# Minibinder recognition of a superoxide dismutase family protein

The target is a superoxide dismutase family protein from Sorangiineae bacterium MSr11367.

Target sequence: MASILACVGVSSLVLNACSSDDDSPVRYKAHADIRPTSDATQLQGTATFTEESGETTVVVNIQSALPPGTAGMRGLHIHQNNNCASTTGDAGAVPGGGAGGHWNPTDSAHGYPTNTGHHVGDLGNIEIKADGTGTLTYKSKEFRVQEGGMSVVGHAIVFHQQTDDGVSQPVGNAGARPGCGVIVKD

Starting binder: MKKYIKTEVRETNFDKKSDIQDFFEYILNLMAPGLTPADAKEINKIINEFLKEKDKEKRKKIIIKLIDEVEKSKAPNSKEAKERLKEFLELL

The two are predicted to dock like this:
Amino acid sequence: MASILACVGVSSLVLNACSSDDDSPVRYKAHADIRPTSDATQLQGTATFTEESGETTVVVNIQSALPPGTAGMRGLHIHQNNNCASTTGDAGAVPGGGAGGHWNPTDSAHGYPTNTGHHVGDLGNIEIKADGTGTLTYKSKEFRVQEGGMSVVGHAIVFHQQTDDGVSQPVGNAGARPGCGVIVKD
Amino acid sequence: MKKYIKTEVRETNFDKKSDIQDFFEYILNLMAPGLTPADAKEINKIINEFLKEKDKEKRKKIIIKLIDEVEKSKAPNSKEAKERLKEFLELL
């Protein structure tokens, strides 16, 4: 956002440049801090969501994901609940169980984002390099940051242990949930 | 919604695809600790057979098959998953 300070250095032209007519598009932002769901996982990451002109850009950065040598494609999904807490099974904790299932407001089958049929929350895979880092940039008109039924705010983003195969129902056989972050408005 | 906690299996709307998917995702996630990749693949394969099948009686047979595979997996929470699948079976 241009500040009033940017106008101070110029005389009459500053007045015209400092007009309140800000042509910058309105942006709505949210983020999630992706953290380990158990003590055994060395995972950190961020997801940022920027909505502008009816399109939302998601940027996910994973750092220090999983031990070295675990490079590969890993499933990345937005889940229904705003909760990354473990749930409890009779025989032990279930990391990330609180997130629930994939966010699926359209009652669709699982798929890659490029498939005609997919969950709104299906983001496909993020490539994790040999050094444990990865970046995904994804753009969608299917979800928003603004309040409403298609808002990502109030859901969780989950980093999965395995590759999303894009076809297996209901989750692409993406496996456990070593990373999770609740999406909050900026 | 917490529809897929032990007490919420009964609230699955079998006409709503997302409710059925949420139940199976709950089962898969419940079992994920200690589940080998090979067992996960086989269990997911049976889940996909169920999702493609429309006949009620054939669906029941597929759930029985799934219960057997879940039990064979020996994942720590497989006993609980088996019980939830039995409840699901009774609601079909």

All structures here are predicted, and every binding outcome is computed from them rather than measured.

## The binder's loop into helix 4

The first variant, p.Pro76Lys, is predicted to bind far worse than the starting design. Pro76, in a binder loop, only grazes target Ala91, yet with lysine the complex cannot be modelled reliably. The rigid proline may hold the loop in shape for neighbouring Asn77.

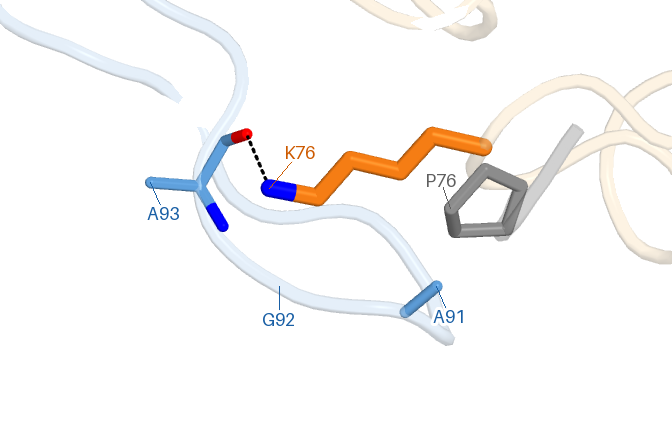
The p.Pro76Lys site beside target Ala91, Gly92 and Ala93, with the old side chain gray, the new one orange and target residues blue. Here and below, any dashes link polar atoms that lie close in one sampled model; only those that persist from model to model count as bonds in the text.

Predicted affinity goes up with p.Asn77His. Binder Asn77 rests against target Gly89 and hydrogen-bonds to the backbone of Asp90, Ala91 and Gly92. Histidine gives up the Gly92 bond but adds one to the Asp90 side chain and extends its packing to Ala91, Gly92 and Val94. Binder Glu80 also gains a backbone hydrogen bond to Asp90. A flat, polar ring seems to suit this exposed target loop, and the variant becomes the running best.

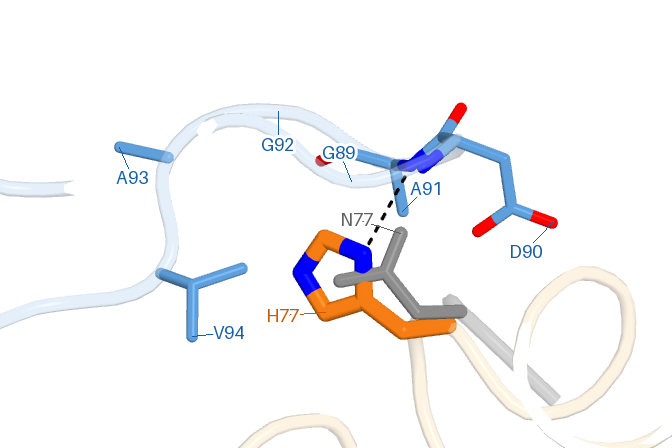
The p.Asn77His site with target residues Gly89 to Val94.

Compared with the running best, p.Lys79Ile shows essentially no change in predicted affinity. Either side chain at this helix 4 position merely brushes target Asp90. Binder Ile5 gains contact with target Thr87 and Gly98, while His77 loses its bond to the Asp90 side chain. These changes may offset each other, and Lys79 stays.

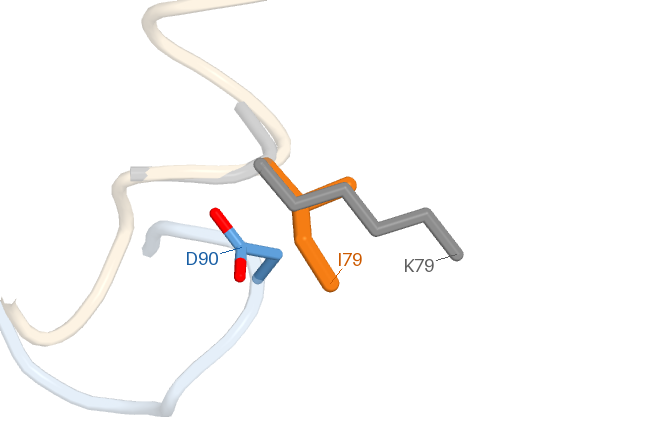
The p.Lys79Ile site near target Asp90.

## Along the binder's helices 1 to 3

Set against the running best, p.Asn29Met is computed to be worse. Asn29, on binder helix 1, lies against target Arg177 and hydrogen-bonds to it. Methionine still touches Arg177 and reaches Val94 and Gly97, but that bond disappears, as does one from binder Glu25 to target His102. Extra nonpolar contact apparently cannot replace a polar partner for the arginine.

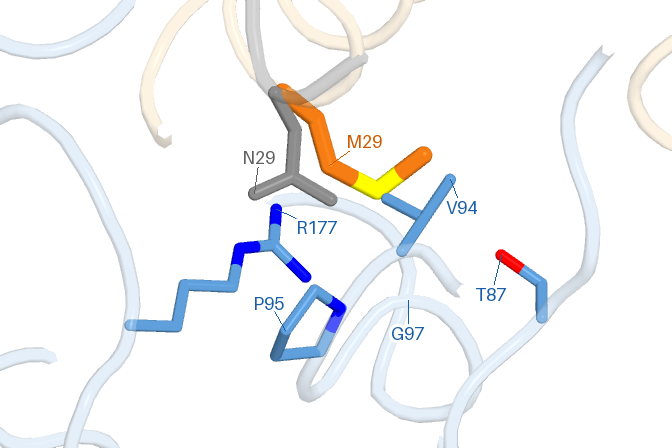
The p.Asn29Met site with target Val94, Gly97 and Arg177.

Predicted affinity for the p.Ala32Val variant goes down. Ala32, a turn further along helix 1, fits against target Gly175 and Ala176, whereas valine keeps only Gly175. The branched side chain is probably too bulky for so close an approach.

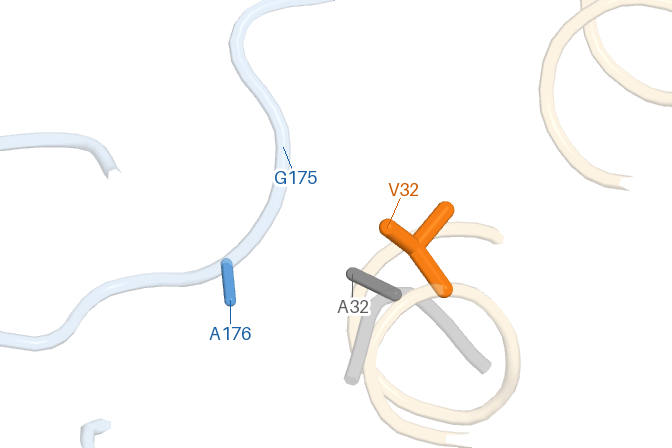
The p.Ala32Val site facing target Gly175 and Ala176.

The binder carrying p.Ile64Leu shows about the same modelled affinity as the running best. Neither residue at this helix 3 position makes lasting contact with the target, so the conservative replacement has little to alter. It is not kept.

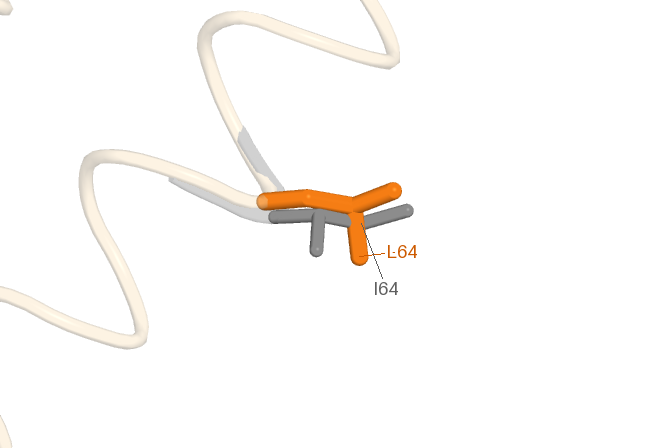
The p.Ile64Leu site, with no target residue close enough to draw.

Next to the running best, p.Asn48Val is predicted to be far worse. Asn48, on binder helix 2, lies against target Gln169 and hydrogen-bonds to its backbone. With valine, no dependable binding arrangement emerges. Its side chain cannot form that bond, which suggests that the amide helps anchor helix 2.

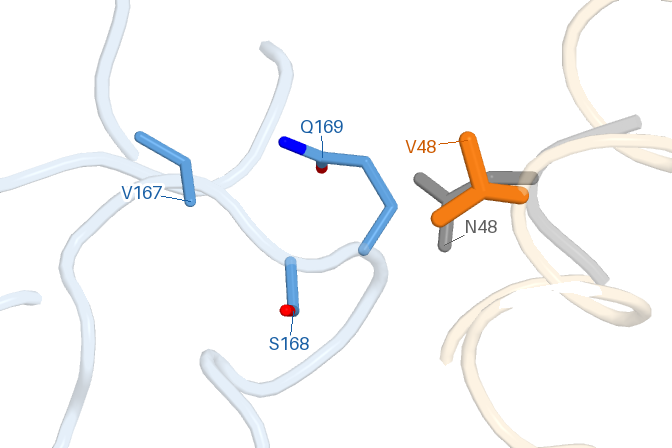
The p.Asn48Val site with target Val167, Ser168 and Gln169.

## The face of binder helix 1

Predicted affinity drops sharply with p.Glu25Arg. Binder Glu25 nestles against target Gly101, His102 and Val171, hydrogen-bonds to the backbone and side chain of His102, and forms a salt bridge with Arg177. The arginine variant cannot be placed with confidence, plausibly because a positive charge now confronts Arg177.

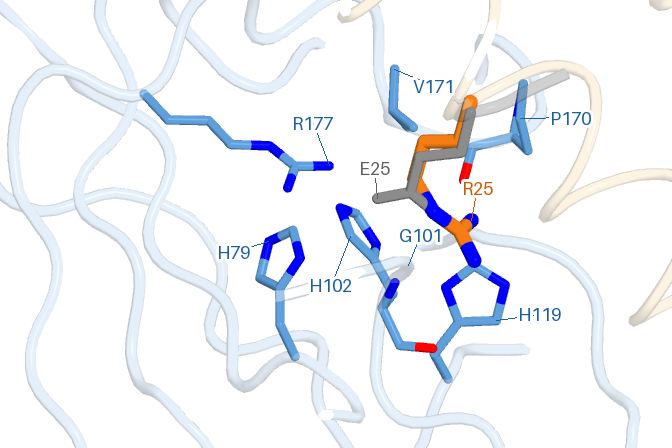
The p.Glu25Arg variant laid onto the earlier pose, with target Gly101, His102, Val171 and Arg177.

Relative to the running best, p.Glu25Trp shows a large loss of predicted affinity. Its placement on the target is likewise uncertain. Tryptophan cannot replace the salt bridge to Arg177, and its large ring may also crowd the site.

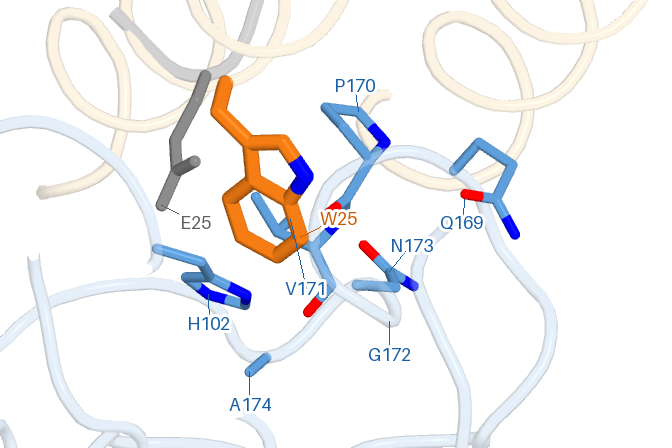
The p.Glu25Trp variant laid onto the earlier pose, with target His102, Pro170 and Val171.

Against the running best, p.Leu28Met is computed to be far worse. Binder Leu28 lightly touches target Pro170 and Val171. Methionine holds no steady contact, and the bond from binder Glu25 to the target His102 side chain is lost. These modest changes do not readily explain so large an effect.

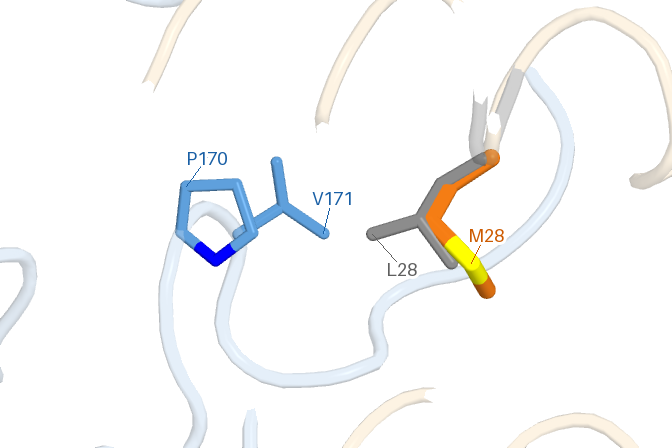
The p.Leu28Met site beside target Pro170 and Val171.

Predicted affinity for the p.Glu25Ile variant falls steeply. No reliable complex is obtained. Isoleucine is much smaller than tryptophan, so the missing carboxylate for target Arg177 looks a likelier shared cause than bulk.

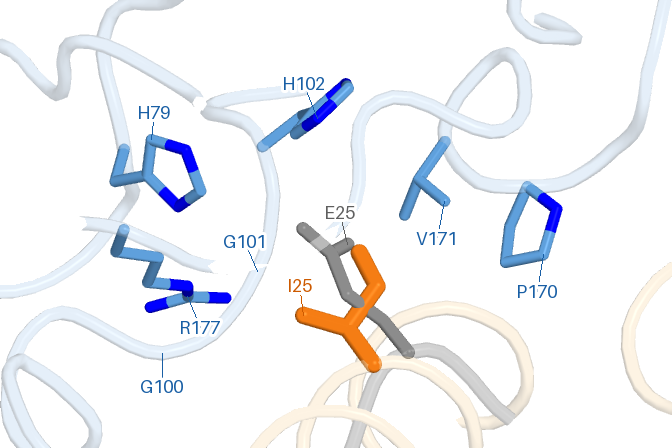
The p.Glu25Ile site with target Gly101, His102, Val171 and Arg177.

Compared with the running best, the binder carrying p.Ser18Tyr loses much of its predicted affinity. Ser18, early in helix 1, sits against target Asp107 and hydrogen-bonds to it through both backbone and side chain. Tyrosine leaves the binding mode unresolved. It retains a hydroxyl, but probably holds it too far out to reproduce this short-range grip.

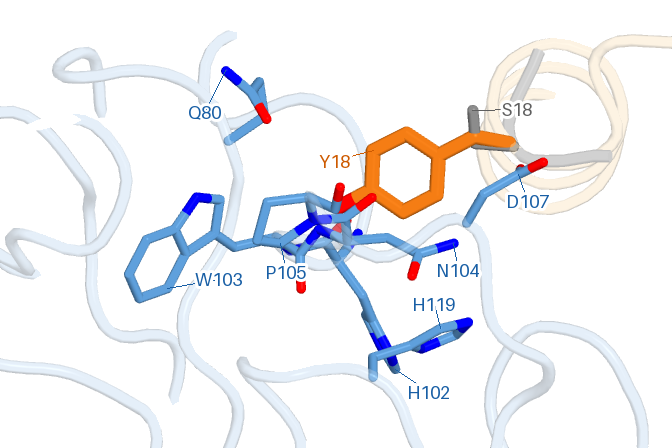
The p.Ser18Tyr variant laid onto the earlier pose, with target Asn104, Asp107 and His119.

Judged against the running best, p.Glu25Val is predicted to be far worse. Valine touches target Gly101, Pro170 and Val171, but the His102 bonds and the Arg177 salt bridge vanish, and the binder shifts on the target. Nonpolar contact alone seems unable to hold helix 1 in position.

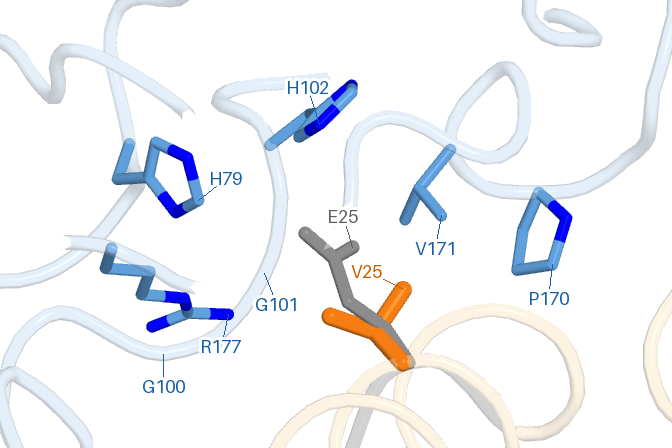
The p.Glu25Val site with target Gly101, Pro170, Val171 and Arg177.

Predicted affinity rises with p.Glu25Asp. Aspartate keeps the salt bridge to target Arg177 and the contacts with Gly101 and Val171, while giving up those with His102. Across the replacements at this position, negative charge thus appears to be the requirement, and the His102 bonds look dispensable. The contacts do not explain the gain, though a shorter side chain has less flexibility to lose on binding. This variant, which also carries His77, becomes the running best.

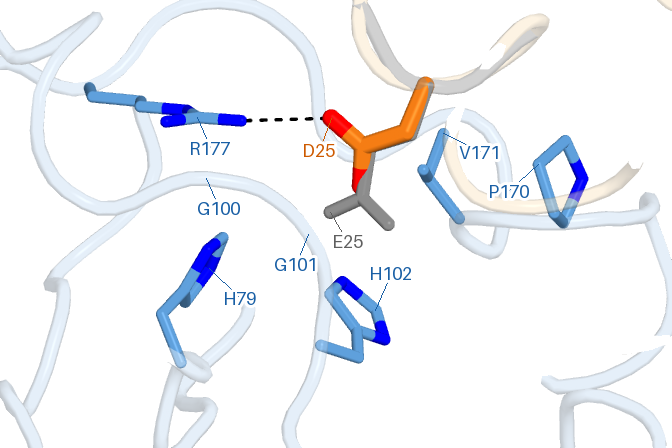
The p.Glu25Asp site with target Gly101, His102, Val171 and Arg177.

## The binder's N-terminal loop and helices 2 and 4

In comparison with the running best, p.Lys6Glu shows a large loss of modelled affinity. Binder Lys6 forms a salt bridge with target Asp90 in the starting design, but has no persistent contact in the running best. With glutamate, the complex is poorly defined. Repulsion from Asp90 is a possible cause, although no lost contact accounts for the result.

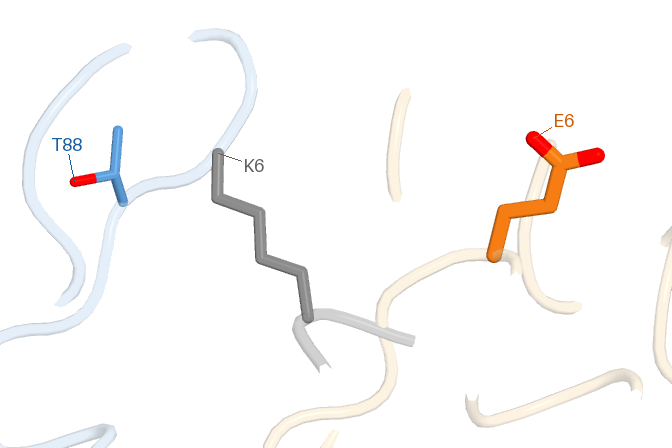
The p.Lys6Glu variant laid onto the earlier pose, near target Thr88.

Beside the running best, p.Pro37Gln is predicted to be roughly equivalent. Pro37, on binder helix 2, makes no regular contact with the target. Glutamine hydrogen-bonds to target Gln162, and binder Asn44 gains contact with Ser168. A peripheral bond may do little more than replace one to water, and Pro37 stays.

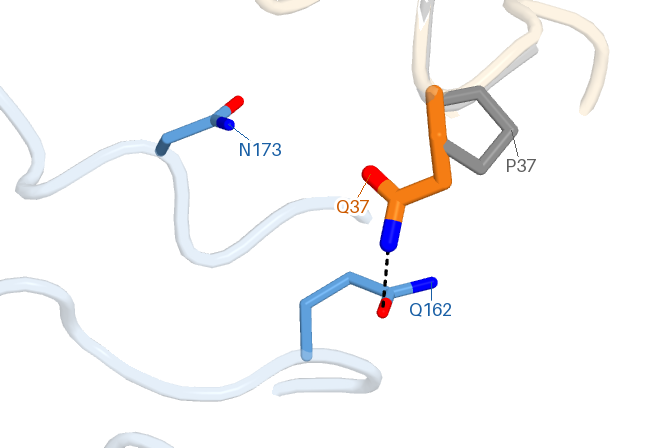
The p.Pro37Gln site with target Gln162 and Asn173.

Predicted affinity for the p.Glu80Leu variant goes down markedly. Glu80, on binder helix 4, lies against target Asp90, with hydrogen bonds involving the backbone of each. Leucine removes the closeness of like charges, yet yields no trustworthy complex. The polar attachment apparently outweighs any repulsion.

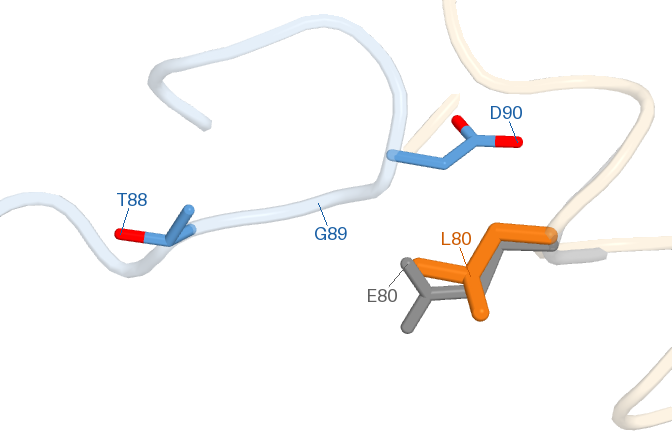
The p.Glu80Leu variant laid onto the earlier pose, with target Thr88, Gly89 and Asp90.

## The assembled interface

The best design overall carries p.Asn77His and p.Glu25Asp. It is predicted to bind far better than the starting design, with a confidently modelled interface.

Final binder: MKKYIKTEVRETNFDKKSDIQDFFDYILNLMAPGLTPADAKEINKIINEFLKEKDKEKRKKIIIKLIDEVEKSKAPHSKEAKERLKEFLELL

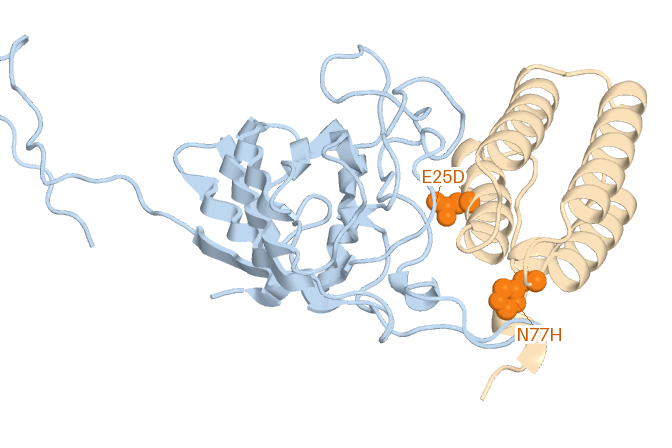
The whole final complex, with the target pale blue, the binder pale orange and the side chains that differ from the start as orange spheres.

The predictions favor closely fitted polar side chains against this target's loops. On binder helix 1, they favor an acid at position 25, preferably aspartate, and a hydrogen-bonding Asn29, both facing target Arg177. They also favor small residues at the close approaches, Ser18 at target Asp107 and Ala32 at Gly175 and Ala176. On helix 2, the amide of Asn48 suits the target Gln169 backbone, while binder His77 and Glu80 hold the target loop around Asp90. Binder Lys17, Gln21, Phe24, Asn44 and Leu51 also make contact, but their preferences are untested.

The predictions disfavor nonpolar replacements at binder positions 25, 29, 48 and 80, added bulk at 18 and 32, and charge reversal at 6 or 25. They also favor keeping Pro76 and Leu28, whose slight contacts understate their apparent importance.